# Designing a nanobody against a nucleotidyltransferase domain

The target is a nucleotidyltransferase domain-containing protein from the TACK group of archaea, possibly just one domain of it.

Target sequence: MDKHIIMDALERRKIHDNLGSYLEKIKMLILKVDPKAEIYLFGSVAEKKHTYSSDVDILVVTKENKLKILNELVKEEFTNFFEIHIKKPEEIGWYKKMAKLIRIF

Starting nanobody: EVQLVESGGGVVQPGGSLRLSCAASGSISNILITAWYRQAPGKQRELVALITQDGTINSADSVKGRFTISRVNAKDTVYLQMNSLRPEDTALYYCYMLADEGGILRNYWGQGTLVTVSS

The predicted pose of the binder on its target:
């Protein structure tokens, strides 16, 4: 039995059970870098079709350097179980057209 | 699947030094962040140090001035130089890389290398 697989599954469950709290922390970290950032849920969580094994898909719309955002998120390991998409405003056409976006701030 | 492989862990006396190395088993393109984390028994895993693609370094306060992260871009190799080691640095040390592969962020983790600092 692989201990890393078991710990990942437990951590995913913890995240999904406490999603609101995690999203608030992610919001605070992102807005610290860019107070004008827009943050959305999309994917299976936004469509209410997710399972505990699902990643949580987040779209961050920002003009700031994505490395600054990622630096903050990596410190807290938020990139491990959240699928983070960081895009400039001009890059979000696909998301607006193809995804259900739920703004979370 | 590409795996990260750590090496350089071992047993060392307080005040000693170790250098951890991390290499990928294959090619990883467009690495944005490389980091070392550690987990001591009974504690949550914590960031030790990270280096971004543009060279920004961030280190935990507990290791500042003692540990240095570096990266050799040509070999996708990352190092953690650990000086002035203390018993509280005893932990399993994990290598991590975050890459942007075709617009999708991918996480790469190592299995960990054990560092024991004991008198």
């Amino acid at each position: 039995m692989d201990k890393h697989i078991i710990m990942d599954a437990l951590e995913r469950r913890k995240i999904h059970d406490n999603l609101g709290s995690y999203l608030e922390k992610i919001k605070m970290l992102i807005l610290k870098v860019d107070p004008k950032a827009e943050i959305y849920l999309f994917g299976s969580v936004a469509e209410k079709k997710h399972t505990y094994s699902s990643d949580v898909d987040i779209l961050v719309v920002t003009k700031e350097n994505k490395l600054k955002i990622l630096n903050e998120l990596v410190k807290e390991e938020f990139t491990n179980f959240f699928e983070i998409h960081i895009k400039k405003p001009e890059e979000i056409g696909w998301y607006k057209k193809m995804a259900k976006l739920i703004r979370i701030f | 699947e590409v795996q990260l492989v750590e090496s350089g862990g071992g047993v060392v006396q307080p005040g000693g030094s170790l250098r951890l190395s991390c290499a990928a088993s294959g090619s990883i393109s467009n690495i944005l962040i490389t980091a070392w984390y550690r987990q001591a028994p009974g504690k949550q895993r914590e960031l030790v140090a990270l280096i971004t693609q543009d060279g920004t370094i961030n280190s935990a306060d507990s290791v500042k001035g003692r540990f240095t992260i570096s990266r050799v871009n040509a070999k996708d190799t990352v190092y953690l130089q650990m000086n002035s080691l203390r018993p509280e640095d005893t932990a399993l040390y994990y290598c991590y890389m975050l890459a942007d592969e075709g617009g999708i962020l991918r996480n790469y983790w190592g299995q960990g290398t054990l560092v024991t600092v004991s008198s």

The site combines a helical face (target K66, L67, L70, N71, V74, K75, T79 and N80) with a neighboring strand (E83 to I86), loop residue E77 and the N-terminal helix. Numbering runs sequentially along each chain, without an antibody scheme.

All structures and outcomes here are model predictions, plausible but untested. Each design is compared with the baseline, the best design so far. Mutated positions always belong to the nanobody.

## 1. Positions 54 and 104

Problem: In CDR2, D54 rests against target L67; in CDR3, I104 grazes target E83. Does D to N at position 54, with I to L at position 104, make a weaker or stronger partner?

Solution: Much weaker, the model predicts. It cannot place the nanobody reliably, so no contacts explain why these conservative mutations fare badly.

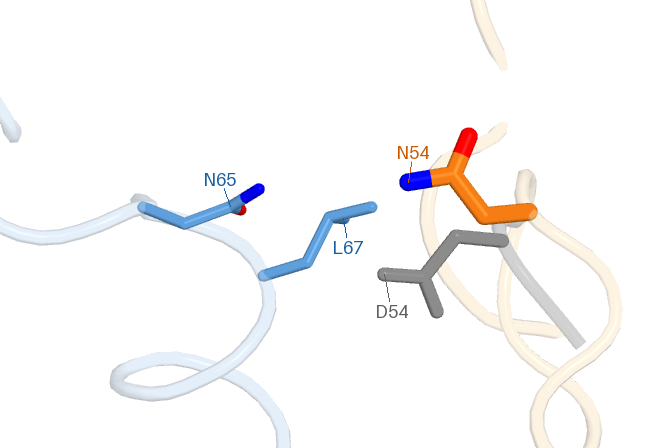
D to N at position 54 near target N65 and L67, with the old side chain gray, the new one orange and target residues blue. Here and below, any dashes link polar atoms that lie close in one sampled model; a bond that most other predictions lack is treated as absent in the text.

## 2. Positions 32, 50 and 104

Problem: L32 in CDR1 touches target L67, and L50 in CDR2 touches target N71. Is a design with L to F at position 32, L to W at position 50 and I to L at position 104 predicted to bind better?

Solution: No, predicted far worse, with no dependable placement. Two bulky rings may crowd the helix, though the mutation at 104 could also contribute.

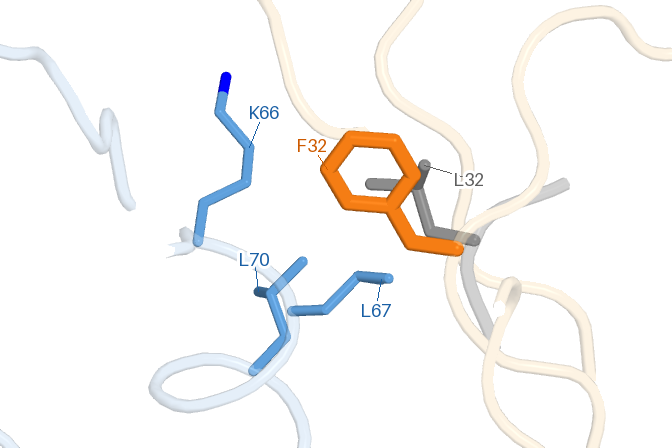
L to F at position 32, with target K66, L67 and L70.

## 3. Positions 54 and 98

Problem: D54 meets target L67, and L98 in CDR3 lies against target L70 and T79. True or false: D to A at position 54, with L to Y at position 98, would favor binding.

Solution: False; predicted binding falls sharply, and the binding geometry is uncertain. Tyrosine may be too large here, or the aspartate may be missed.

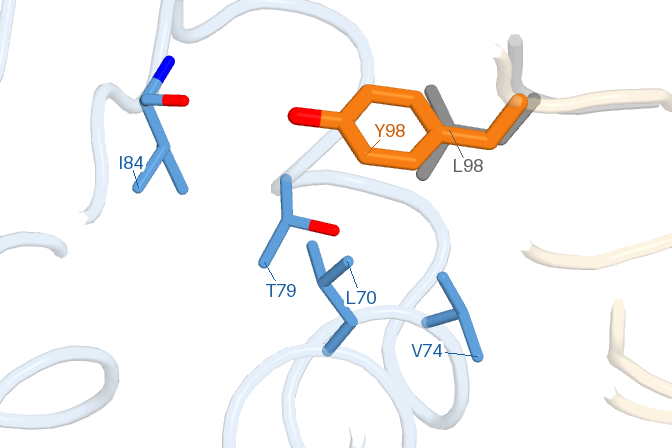
L to Y at position 98, with target L70, V74, T79 and I84.

## 4. Positions 54, 58 and 105

Problem: D54 touches target L67, N58 touches target K75, and L105 touches target I84. Do D to E at position 54, N to K at position 58 and L to Y at position 105 weaken or strengthen binding?

Solution: They weaken it, in the prediction. Yet E54 adds a hydrogen bond to target N65, K58 trades K75 for target N71 and a salt bridge to E72, and Y105 adds target L70. These gains leave the decline unexplained, although exposed polar pairs often repay little of the cost of shedding water.

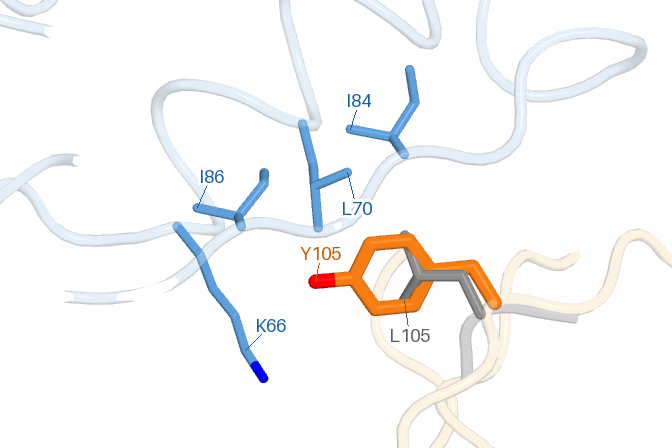
L to Y at position 105, with target K66, L70, I84 and I86.

## 5. Positions 33 and 98

Problem: I33 in CDR1 covers target L70 and V74, while L98 covers target L70 and T79. Should I to R at position 33, with L to N at position 98, improve binding?

Solution: No, it is predicted to be far worse, and the model finds no convincing arrangement. Charged and polar groups probably suit this greasy patch poorly. The starting design remains the baseline.

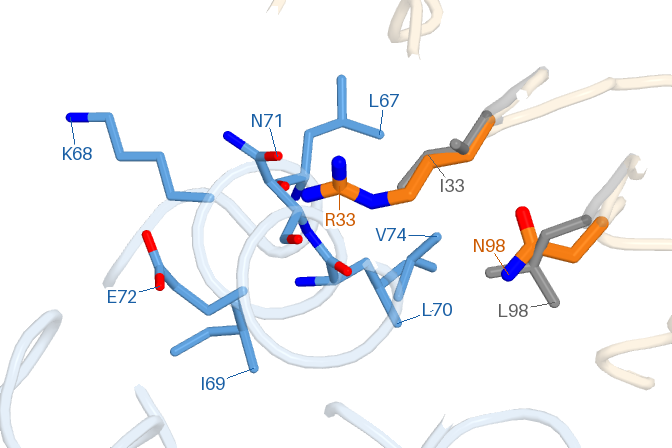
I to R at position 33 and L to N at position 98, overlaid on the baseline's pose beside target L67 to E72 and V74.

## 6. Positions 103 and 105

Problem: In CDR3, G103 brushes target K87 and L105 contacts target I84. True or false: G to D at position 103, with L to F at position 105, would favor binding.

Solution: True, as modelled. D103 only skims target H85, but F105 spans target K66, L70, I84 and I86. The ring plausibly fills the hydrophobic space between helix and strand better than leucine. Both mutations enter the baseline.

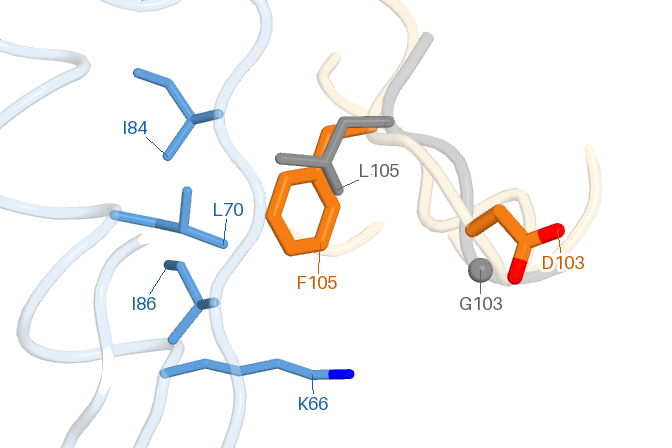
L to F at position 105 and G to D at position 103, with target K66, L70, I84 and I86.

## 7. Positions 104 and 105

Problem: I104 now leans on target E83, and F105 spans helix and strand. Do I to R at position 104 and F to Y at position 105 give a weaker or stronger partner?

Solution: Stronger, by prediction. R104 stays against target E83, while Y105 keeps target L70, I84 and I86 but leaves K66. A positive charge beside glutamate may help, though neither mutation is tested alone. Both are carried forward.

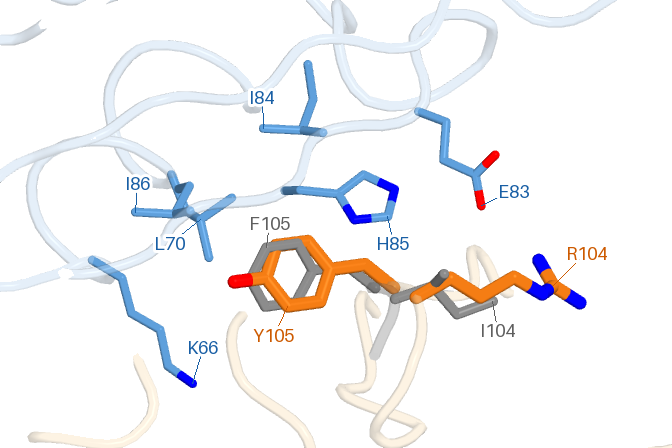
F to Y at position 105 and I to R at position 104, with target K66, L70 and E83 to I86.

## 8. Positions 34, 50 and 53

Problem: T34 has no steady target contact, L50 lies against target N71 and V74, and Q53 touches target L67. Is a design with T to M at position 34, L to S at position 50 and Q to E at position 53 predicted to bind better?

Solution: Yes, predicted better. S50 hydrogen-bonds to target N71, M34 makes no lasting contact, and E53 only grazes target L67. The nanobody's L32 and I33 gain target K66 and N71 respectively, and its R45 pairs with target D8, while a few other contacts lapse. Small, polar serine may let the helix settle closer. All three mutations join the baseline.

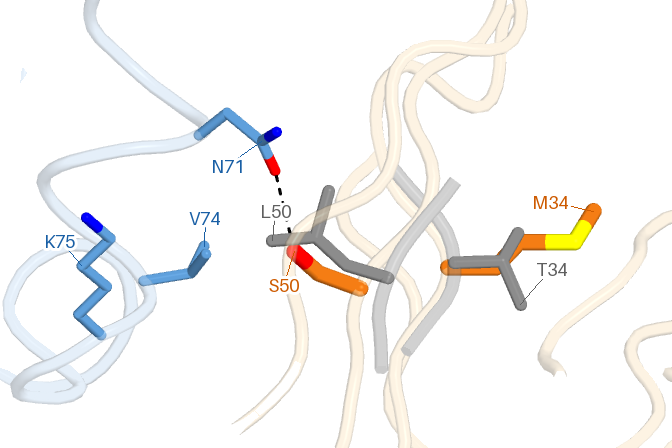
L to S at position 50 and T to M at position 34, with target N71, V74 and K75.

## 9. Positions 30, 104 and 107

Problem: N30 has no steady contact, R104 now forms a salt bridge with target E83, and N107 hydrogen-bonds to the backbone of target T79. True or false: N to D at position 30, R to N at position 104 and N to P at position 107 would favor binding.

Solution: False; they are expected to disfavor it strongly. D30 remains uninvolved, and N104 and P107 only brush the target. Losing both polar links is the likely cause, and proline may also distort CDR3.

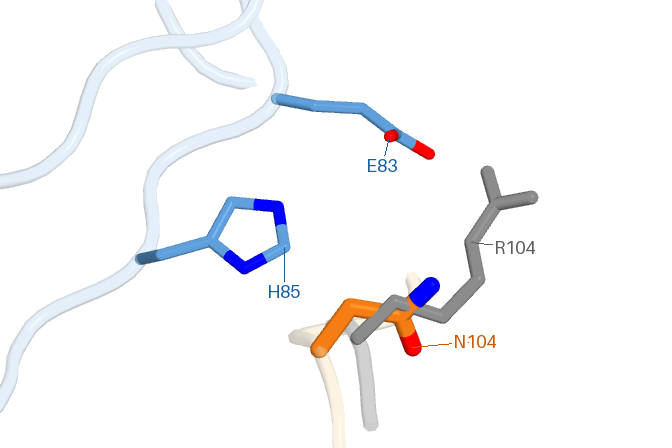
R to N at position 104, with target E83 and H85.

## 10. Positions 102 and 107

Problem: G102 in CDR3 has no steady contact, while N107 bonds to target T79's backbone. Do G to Y at position 102 and N to R at position 107 weaken or strengthen binding?

Solution: The model weakens it greatly. Y102 finds no partner, and R107 bonds to target N80 instead. Arginine may be too long for the original bond, or the loop may need glycine's flexibility.

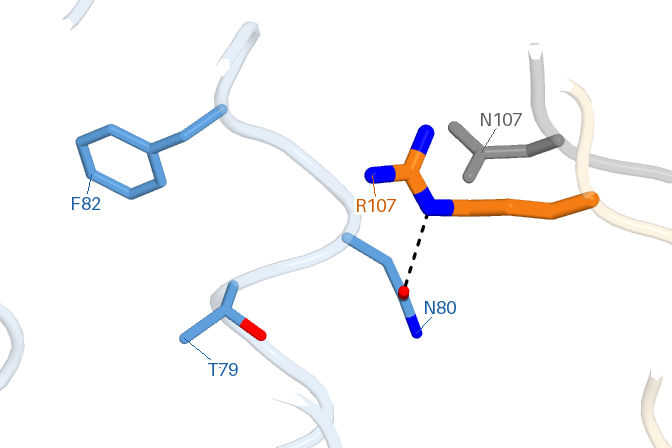
N to R at position 107, with target T79, N80 and F82.

## 11. Positions 32 and 102

Problem: L32 rests on target K66, L67 and L70, and G102 is free. Is L to F at position 32, with G to E at position 102, predicted to improve binding?

Solution: No, predicted far worse. F32 touches the same residues and E102 none steadily, but the nanobody's D100 loses its salt bridge to target K66. Either the ring or the altered loop could displace it.

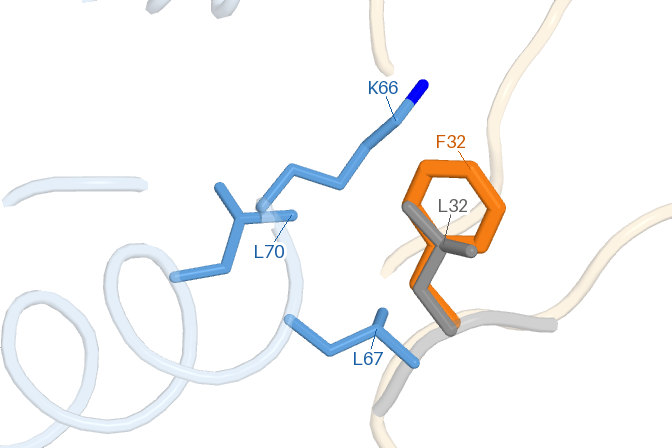
L to F at position 32, with target K66, L67 and L70.

## 12. Positions 33 and 96

Problem: I33 contacts target L70, N71 and V74, and Y96 in CDR3 hydrogen-bonds to target T79. True or false: I to L at position 33, with Y to S at position 96, would favor binding.

Solution: False; predicted binding declines. L33 loses target L70, and S96 has no steady contact. Serine offers a hydroxyl but probably lacks tyrosine's reach.

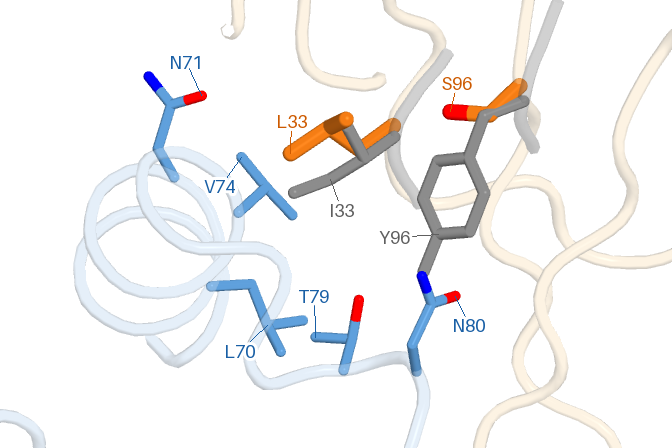
I to L at position 33 and Y to S at position 96, with target L70, N71, V74, T79 and N80.

## 13. Positions 57 and 103

Problem: I57 in CDR2 grazes target N71, and D103 grazes target H85. Do I to Y at position 57 and D to S at position 103 make a weaker or stronger partner?

Solution: Neither, by prediction. Both replacements keep the same faint contacts, suggesting tolerant positions at the rim. The baseline stands.

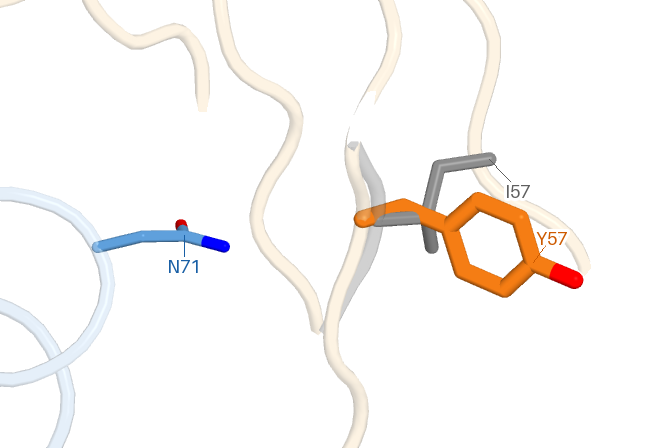
I to Y at position 57, with target N71.

## 14. Positions 100 and 105

Problem: D100 in CDR3 pairs with target K66, and Y105 sits on target L70 and I84. Should D to E at position 100, with Y to W at position 105, improve binding?

Solution: No, predicted worse. E100 keeps the salt bridge, and W105 adds target T79, I86 and a backbone hydrogen bond to E83. However, S50 loses its bond to target N71, and R104 its salt bridge to target E83. The larger side chains may push the nanobody out of register.

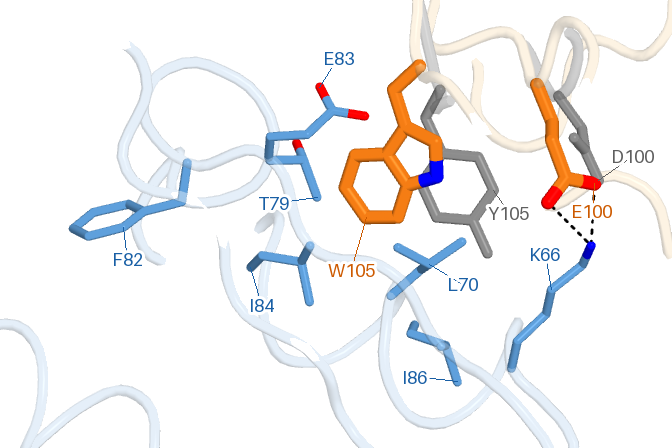
Y to W at position 105 and D to E at position 100, with target K66, L70, T79, F82, E83, I84 and I86.

## 15. Positions 57 and 105

Problem: I57 skims target N71, and Y105 contacts target L70 and I84. True or false: I to V at position 57, with Y to F at position 105, would favor binding.

Solution: False; predicted binding is about unchanged, so the baseline stays. V57 loses touch, while F105 adds target K66 and I86. The ring seems to matter more than its hydroxyl.

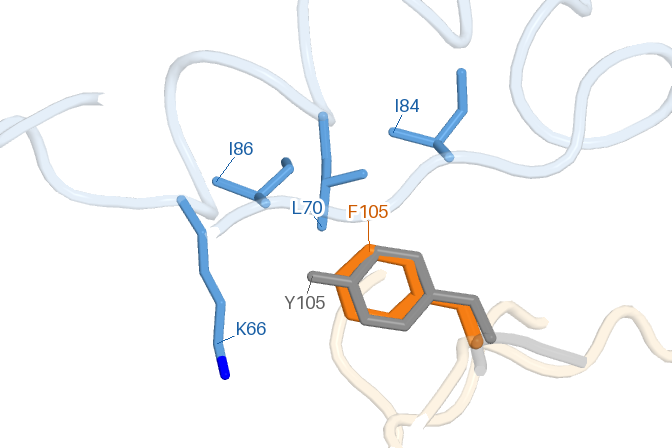
Y to F at position 105, with target K66, L70, I84 and I86.

## 16. Positions 33 and 105

Problem: I33 covers target L70, N71 and V74, and Y105 covers target L70 and I84. Do I to V at position 33 and Y to F at position 105 weaken or strengthen binding?

Solution: Apparently neither, in the model. V33 only brushes those three residues, and F105 adds target I86. Valine may be tolerated because it keeps isoleucine's branched, hydrophobic character. Neither mutation is kept.

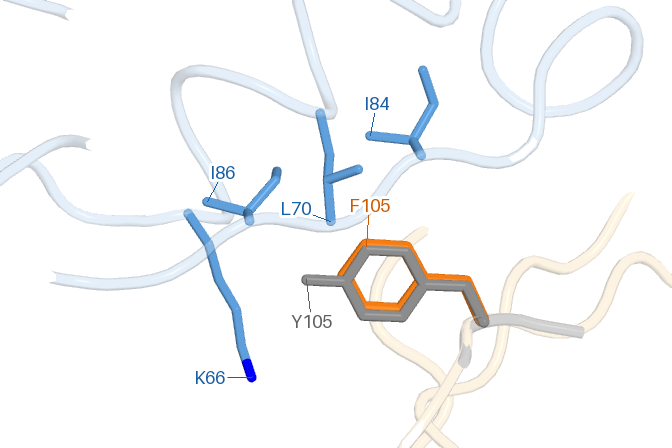
Y to F at position 105, with target K66, L70, I84 and I86.

## 17. Positions 104 and 107

Problem: R104 pairs with target E83, and N107 bonds to target T79's backbone. Is R to L at position 104, with N to L at position 107, predicted to bind better?

Solution: No, predicted far worse. L104 grazes target E83 and H85, and L107 leans on target N80. Leucine's side chain can form neither polar link, which likely explains the drop.

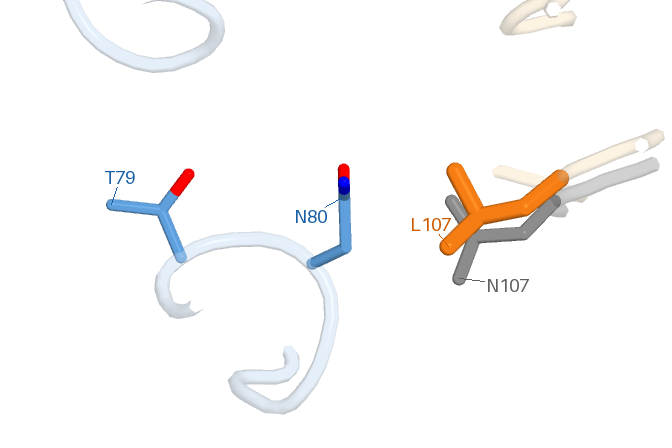
N to L at position 107, with target T79 and N80.

## What this target wants

Design 8 is the best overall, predicted to bind far better than the start, with a confidently modelled interface. It differs from the start in carrying M34, S50, E53, D103, R104 and Y105.

Final nanobody: EVQLVESGGGVVQPGGSLRLSCAASGSISNILIMAWYRQAPGKQRELVASITEDGTINSADSVKGRFTISRVNAKDTVYLQMNSLRPEDTALYYCYMLADEGDRYRNYWGQGTLVTVSS

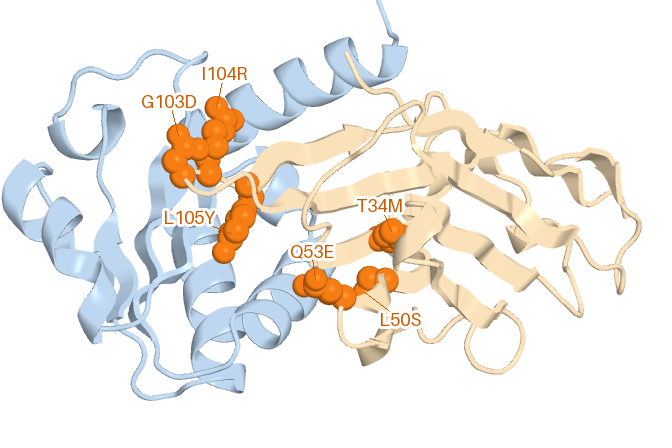
The final complex, with the target pale blue, the nanobody pale orange and side chains that differ from the start as orange spheres.

The predictions favor compact hydrophobic side chains around target L67, L70 and V74: leucine at nanobody positions 32 and 98, and isoleucine or valine at 33. At 105, they favor tyrosine or phenylalanine, bridging target L70 and I84.

Around this core, they favor well-placed polar partners: S50 for target N71, Y96 and N107 for target T79, D100 for target K66, and R104 for target E83. The framework contributes too, with Y37 bonding to target V74's backbone, R45 pairing with target D8 and E77, and W109 meeting target N80. Positions 57 and 103 appear tolerant.

Because mutations come in groups, individual blame is uncertain. Still, the predictions argue against extra bulk at 32 or 98, tryptophan at 50 or 105, charge at 33, leucine at 104, and replacing D54, Y96, G102 or N107. They reward added contacts less reliably than they reward keeping the hydrophobic core and its polar links intact.